# Mutational analysis of a nanobody against the UNC-112 PH domain

The target is the PH domain of *Caenorhabditis elegans* UNC-112.

Target sequence: VPELADYLKYMKPKKLAAFKGFKRAFFSFRDLYLSYHQSSSDVNSAPLGHFSLKGCEVSQDVSVGQQKYHIKLLLPTAEGMIDFILKCDSEHQYARWMAACRLASR

Starting nanobody, numbered sequentially along the chain: QVQLQESGGGLVQAGGSLRLSCAGSGRFSSLLRIAWFRQAPGKEREFVSSIFIESGLIVYRDSVKGRFTIARDNAANAVYLQMNSLKPEDTAVYYCAAINNLLDRTYWGQGTQVTVSS

In silico complex, binder last:
Amino acid sequence: VPELADYLKYMKPKKLAAFKGFKRAFFSFRDLYLSYHQSSSDVNSAPLGHFSLKGCEVSQDVSVGQQKYHIKLLLPTAEGMIDFILKCDSEHQYARWMAACRLASR
Amino acid sequence: QVQLQESGGGLVQAGGSLRLSCAGSGRFSSLLRIAWFRQAPGKEREFVSSIFIESGLIVYRDSVKGRFTIARDNAANAVYLQMNSLKPEDTAVYYCAAINNLLDRTYWGQGTQVTVSS
């Protein structure tokens, strides 16, 4: 059972820019891993992404002005640091997910 | 960039077993998911199983659960698919893929033929 699970929006670096803007996915947080699927009905299938937040930088994203409820995850990769942006729909969701991300990043 | 080489395919009677291997040209990055896909003649390529390198998270297609087992051998820099209780419907070319979900990049092997006779 995941510790948190919500629909959130996300955006990956523009280098992969077939899609501009945010996509929606079902995110789950368990055992310090972040996973996401296209919908909550897909959770028994391979996730679209699954990665550890350990050692990554977590911040409020201020790169594009009014970024309310955006969480910026700065992830190390073999090709350098990349930004993975989460968009929450409310202050309550943001507080829960920011706390979880900060805990996992330690 | 990683290059992948599948091996272990062949002809086997129904109920038999085969073990496929996916060997990488270099060490698998912790960010990769190594997956097996298969494609039968006239059908679209379909997912079979995968393993995330860092976490060890494993996923199976429902139709192979209990019959197939995916495992990683770090010493050999390889991922294996043990296929037991094979059925004629498992006949396909099996492909290994290394998937980087963060960068939306997939590296494919050349494929190995698996044929299950009745």

All structures and binding outcomes here are computed, and none has been tested experimentally.

## 1. Leu57Ile + Leu103Thr

In the starting nanobody, the first parent sequence, CDR2 Leu57 rests on target Pro47 and His50, and CDR3 Leu103 on target Glu79 and Ile82. Predicted binding is greatly reduced in the mutant, which has no reliable pose. Both new side chains branch near the backbone and may fit poorly, but their effects cannot be separated.

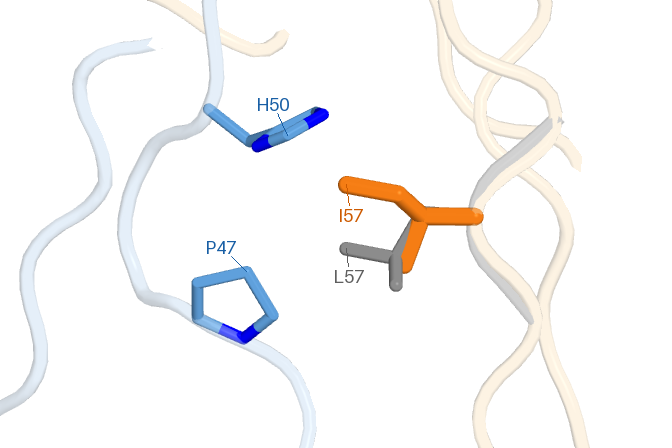
Leu57Ile, overlaid on the parent pose, by target Pro47 and His50 (old side chain gray, new orange, target blue). The close-ups each come from a single predicted structure, whose polar contacts are dashed; only those that persist from model to model count as bonds in the text.

## 2. Phe52Tyr + Val59Ser + Asn101Phe

In CDR2, Phe52 contacts target Pro47 and His50, and Val59 target Ser45 and Ala46. CDR3 Asn101 lies against target Leu48, hydrogen-bonding to its backbone and, through its own backbone, to target Lys12.

Predicted binding is improved, and this mutant becomes the parent sequence. Tyr52 adds a hydrogen bond to the Pro47 backbone, while Ser59 touches only Ala46. Phe101 keeps the Lys12 bond and meets target Tyr36, Gly49, His50 and Phe51, the last of which nanobody Leu102 releases. A ring plausibly suits this aromatic patch, although the gain belongs to the mutations jointly.

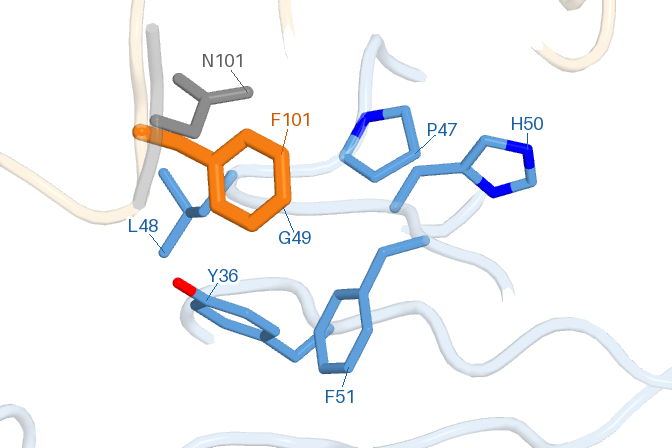
Asn101Phe with target Tyr36 and Pro47 through Phe51.

## 3. Asp104Tyr

CDR3 Asp104 forms a salt bridge with target Lys12. With tyrosine here, predicted binding is far weaker, and no dependable pose emerges. The lost charge pairing is the likely cause, perhaps compounded by the ring's bulk.

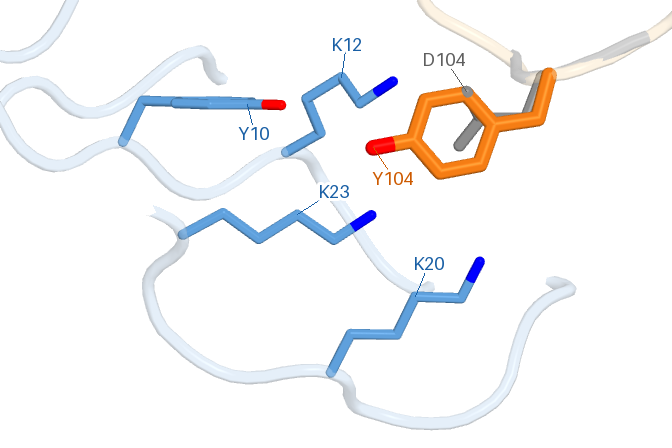
Asp104Tyr, overlaid on the parent pose, with target Tyr10, Lys12, Lys20 and Lys23.

## 4. Leu31Arg + Glu54Ile + Leu102Trp

CDR1 Leu31 contacts target Thr77, CDR2 Glu54 grazes target Tyr33 and Ser52, and CDR3 Leu102 sits against target Leu75 and Phe84. Together, the mutations reduce predicted binding. Arg31 trades Thr77 for a hydrogen bond to the target Pro76 backbone, Ile54 settles against Tyr33 and Ser52, and Trp102 also reaches target Phe51. These added contacts do not explain the decline.

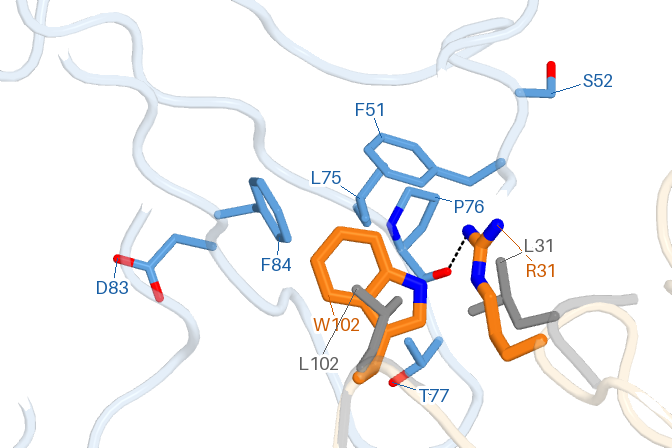
Leu102Trp and Leu31Arg near target Phe51, Leu75, Pro76, Thr77 and Phe84.

## 5. Leu103Trp

In the current parent sequence, Leu103 only brushes target Glu79 and Ile82. Tryptophan leaves predicted binding essentially unchanged and is not kept. It lies against both residues and hydrogen-bonds to Glu79, suggesting that this position has room for bulk but gains little from it.

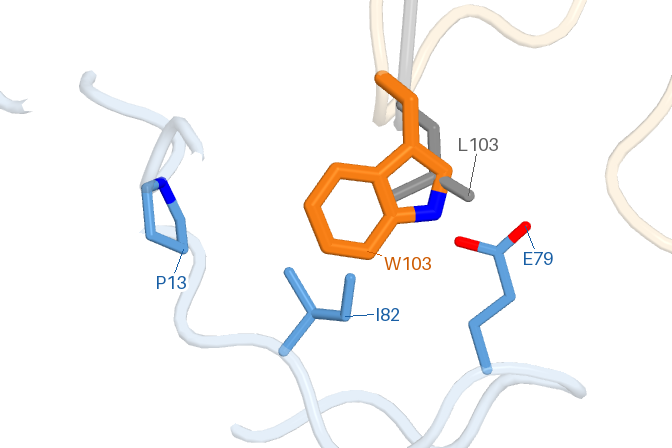
Leu103Trp with target Pro13, Glu79 and Ile82.

## 6. Leu31Met + Tyr52Lys + Ser59Leu

Nanobody Leu31 touches target Thr77 and Ser59 touches target Ala46, while Tyr52 covers target Pro47 and His50 and bonds to the Pro47 backbone. Predicted binding falls sharply, and the mutant cannot be placed with confidence. Exchanging a flat ring for a flexible, charged lysine may be costly, though either accompanying mutation could contribute.

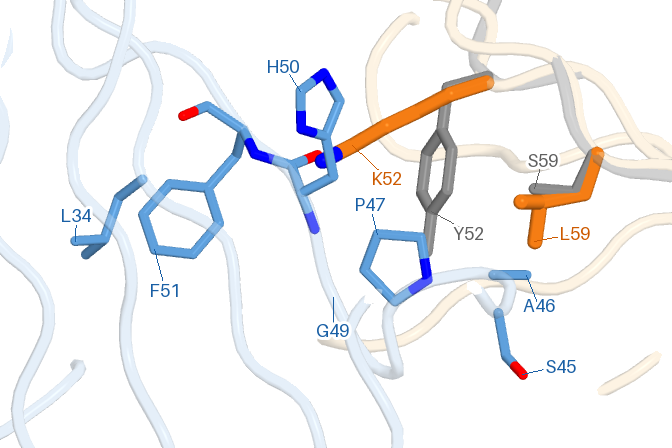
Tyr52Lys and Ser59Leu, overlaid on the parent pose, near target Ala46, Pro47 and His50.

## 7. Tyr52Trp + Ser55His + Leu57Gly

These CDR2 residues all meet target His50. Tyr52 and Leu57 also contact target Pro47, while Ser55 hydrogen-bonds to His50 and touches target Tyr33. The mutant shows much weaker predicted binding and no credible pose. Enlarging two side chains and removing another probably disrupts the fit around His50.

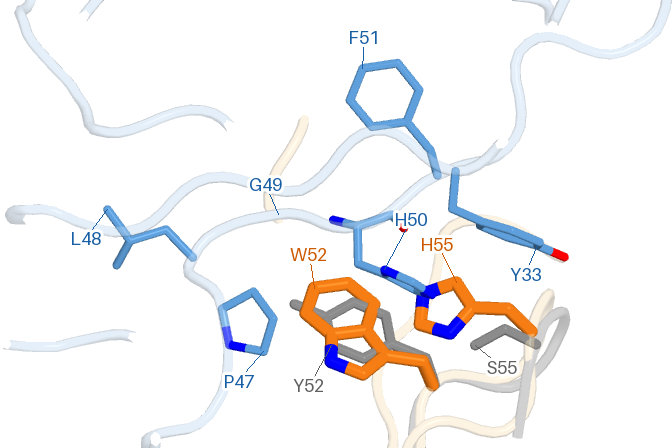
Tyr52Trp and Ser55His, overlaid on the parent pose, near target Tyr33, Pro47 and His50.

## 8. Leu57Asn

Here nanobody Leu57, which leans on target Pro47 and His50, changes alone. Predicted binding is strongly reduced, leaving the pose uncertain. Asparagine is similar in size but polar, so these rings appear to prefer a nonpolar partner. The earlier isoleucine mutant hints that shape matters too, although it carried another mutation.

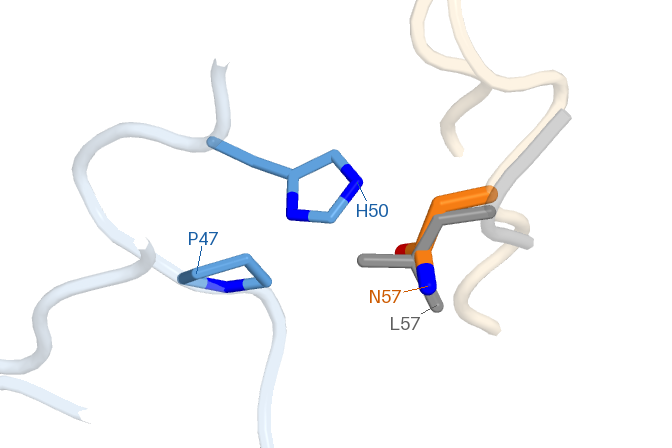
Leu57Asn with target Pro47 and His50.

## 9. Leu31Tyr + Arg33Pro

In CDR1, Leu31 contacts target Thr77, and Arg33 makes only glancing contact with target Ala46 and Pro47. The pair gives stronger predicted binding, and both mutations enter the parent sequence.

Tyr31 spans target Phe51, Leu75 and Thr77, whereas Pro33 has no persistent contact. Nanobody framework residue Phe47 now touches Ala46, and Tyr52 loses its hydrogen bond to Pro47. The tyrosine may cover a hydrophobic patch and the proline may stiffen the loop, but neither is tested alone.

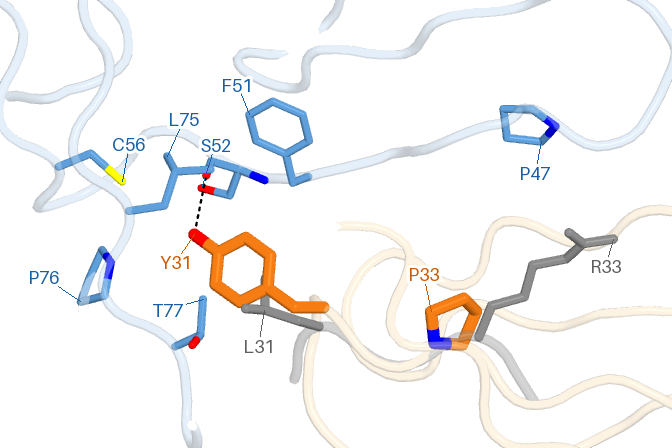
Leu31Tyr and Arg33Pro near target Pro47, Phe51, Leu75 and Thr77.

## 10. Ile58Lys

CDR2 Ile58 has no lasting contact with the target. Lysine improves predicted binding and is carried forward. It makes no lasting contact either, so the contacts offer no explanation.

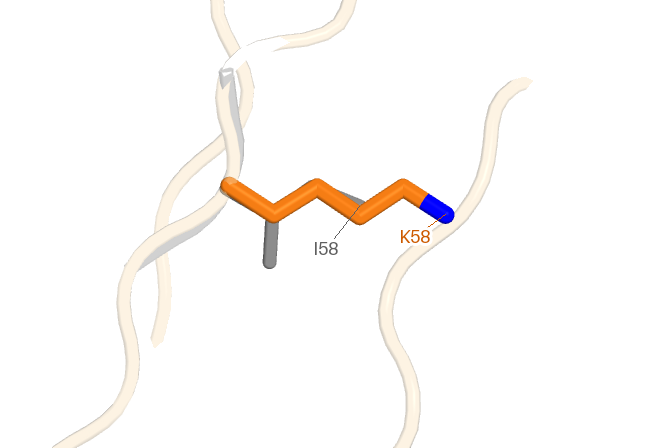
Ile58Lys, with no target residue close enough to draw.

## 11. Ser59Gln + Phe101Leu + Leu102Asp

Nanobody Ser59 touches target Ala46. Phe101 lies along target Gly49, His50 and Phe51, its backbone bonded to target Lys12, and Leu102 nestles against target Leu75, Ile82 and Phe84. Predicted binding is far weaker, with no well-defined pose. Placing a charge against hydrophobic residues and removing the neighboring ring are both plausible causes.

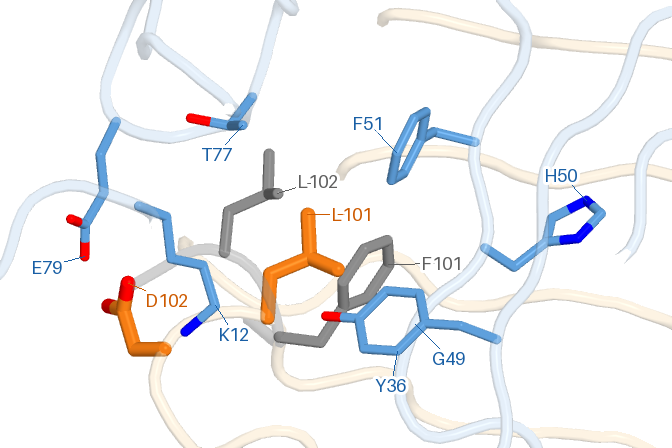
Phe101Leu and Leu102Asp near target Lys12, Tyr36, His50, Phe51 and Thr77.

## 12. Tyr31Lys + Tyr52Lys

Nanobody Tyr31 covers target Phe51, Leu75 and Thr77, and Tyr52 covers target Pro47 and His50. The lysines greatly reduce predicted binding, and no trustworthy pose is found. These largely nonpolar surfaces probably accommodate charge poorly, though the share of each mutation is unknown.

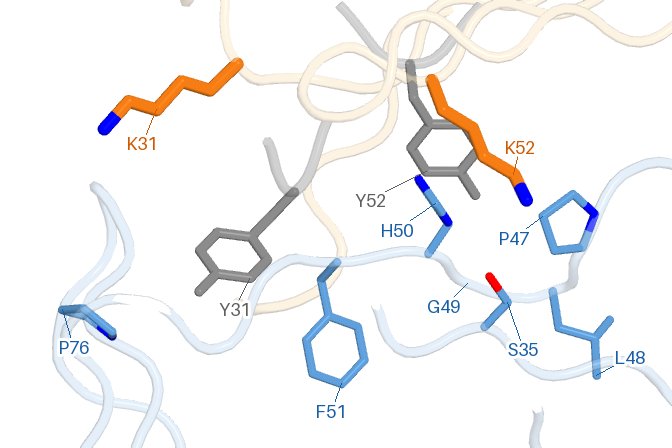
Tyr31Lys and Tyr52Lys, overlaid on the parent pose, near target Pro47, His50, Phe51 and Pro76.

## 13. Arg27Gln

CDR1 Arg27 does not consistently touch the target. Predicted binding is about the same with glutamine, and the parent sequence stands. Gln27 also stays clear of the target, which suggests that the charge here matters little.

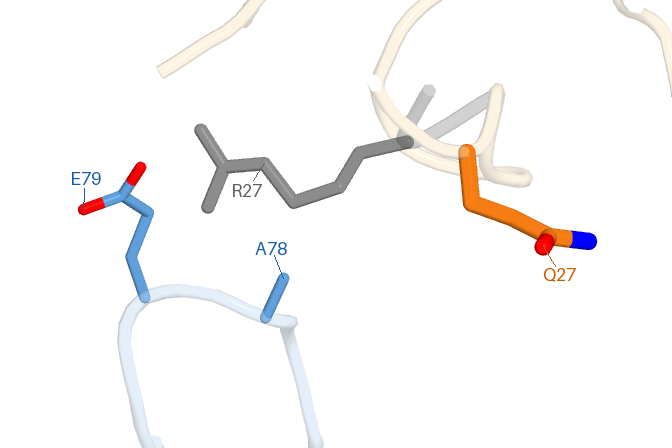
Arg27Gln with target Ala78 and Glu79.

## 14. Phe101Val

The ring of nanobody Phe101 rests on target Gly49, His50 and Phe51, and its backbone bonds to target Lys12. This single mutation weakens predicted binding markedly. Val101 keeps the backbone bond but loses the side-chain contacts, and nanobody Tyr52 leaves target Pro47 and bonds to the His50 backbone. Hydrophobicity alone seems insufficient without the ring's reach.

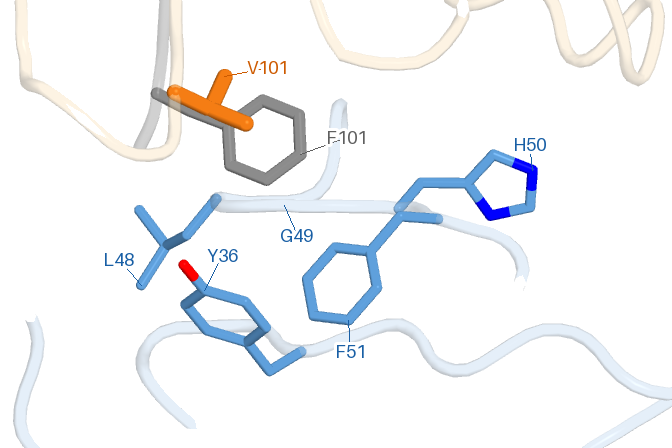
Phe101Val with target Tyr36 and Leu48 through Phe51.

## 15. Ser30Gln

CDR1 Ser30 scarcely reaches target His50. Predicted binding is stronger with glutamine, which joins the parent sequence. Gln30 lies against target Phe51 and Ser52 and hydrogen-bonds to the Ser52 backbone, apparently because its longer side chain brings an amide within range. The gain comes despite the loss of the salt bridge between nanobody Arg105 and target Glu79.

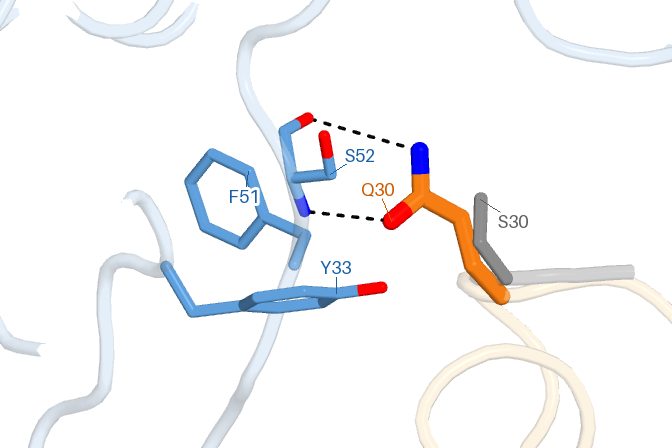
Ser30Gln with target Tyr33, Phe51 and Ser52.

## 16. Tyr31Glu + Phe101Asn

Nanobody Tyr31 contacts target Phe51, Leu75 and Thr77, while Phe101 contacts target Gly49 and Phe51 and bonds through its backbone to target Lys12. Predicted binding drops steeply in this mutant.

Glu31 merely skims target Ala78. Asn101 keeps the Lys12 bond and regains its original bond to the target Leu48 backbone. Nanobody Gln30 loses its contacts, while Tyr107 gains a hydrogen bond to target Glu79. The new polar contacts seemingly cannot make up for uncovering Phe51.

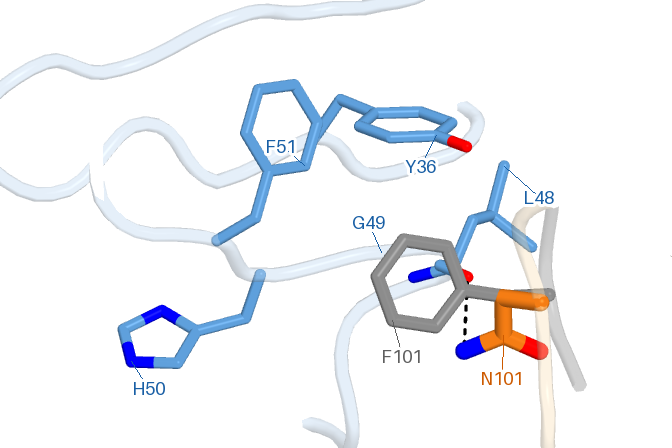
Phe101Asn with target Tyr36 and Leu48 through Phe51.

## What the predictions favor

The best design is mutant 15, which carries Ser30Gln + Leu31Tyr + Arg33Pro + Phe52Tyr + Ile58Lys + Val59Ser + Asn101Phe. Its interface is confidently modelled, and its predicted binding is far stronger than that of the starting nanobody.

Final sequence: QVQLQESGGGLVQAGGSLRLSCAGSGRFSQYLPIAWFRQAPGKEREFVSSIYIESGLKSYRDSVKGRFTIARDNAANAVYLQMNSLKPEDTAVYYCAAINFLLDRTYWGQGTQVTVSS

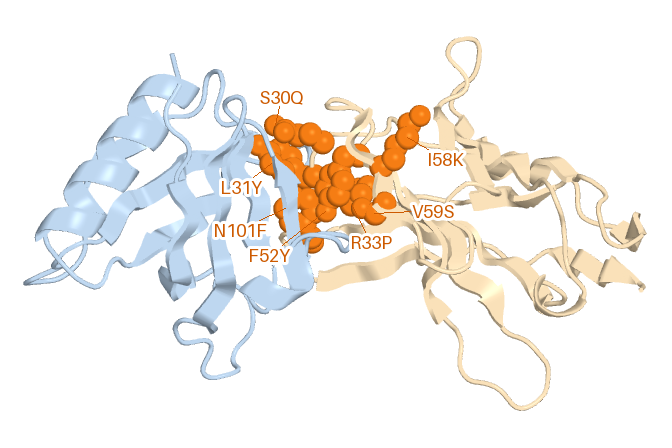
The final complex, with the target pale blue, the nanobody pale orange and mutated side chains as orange spheres.

The predictions favor a binder that covers the target from Pro47 to Ser52 and the adjoining hydrophobic patch. Single mutations support an aromatic ring at nanobody position 101 against target Gly49 and Phe51, leucine at 57 against target Pro47 and His50, and aspartate at 104 opposite target Lys12. They also support glutamine at 30, reaching the target Ser52 backbone, and, for unexplained reasons, lysine at 58.

Evidence from combined mutations is less direct. It favors tyrosines at nanobody positions 31 and 52, serine at 55 beside target His50, and leucine at 102 against target Leu75, Ile82 and Phe84. Position 27 tolerates glutamine and 103 tryptophan, without predicted benefit.

The predictions argue against shrinking residue 101, making 57 polar or replacing the acid at 104 with a neutral ring. Charges at 31, 52 and 102 also appear best avoided, although each is tested only alongside other mutations.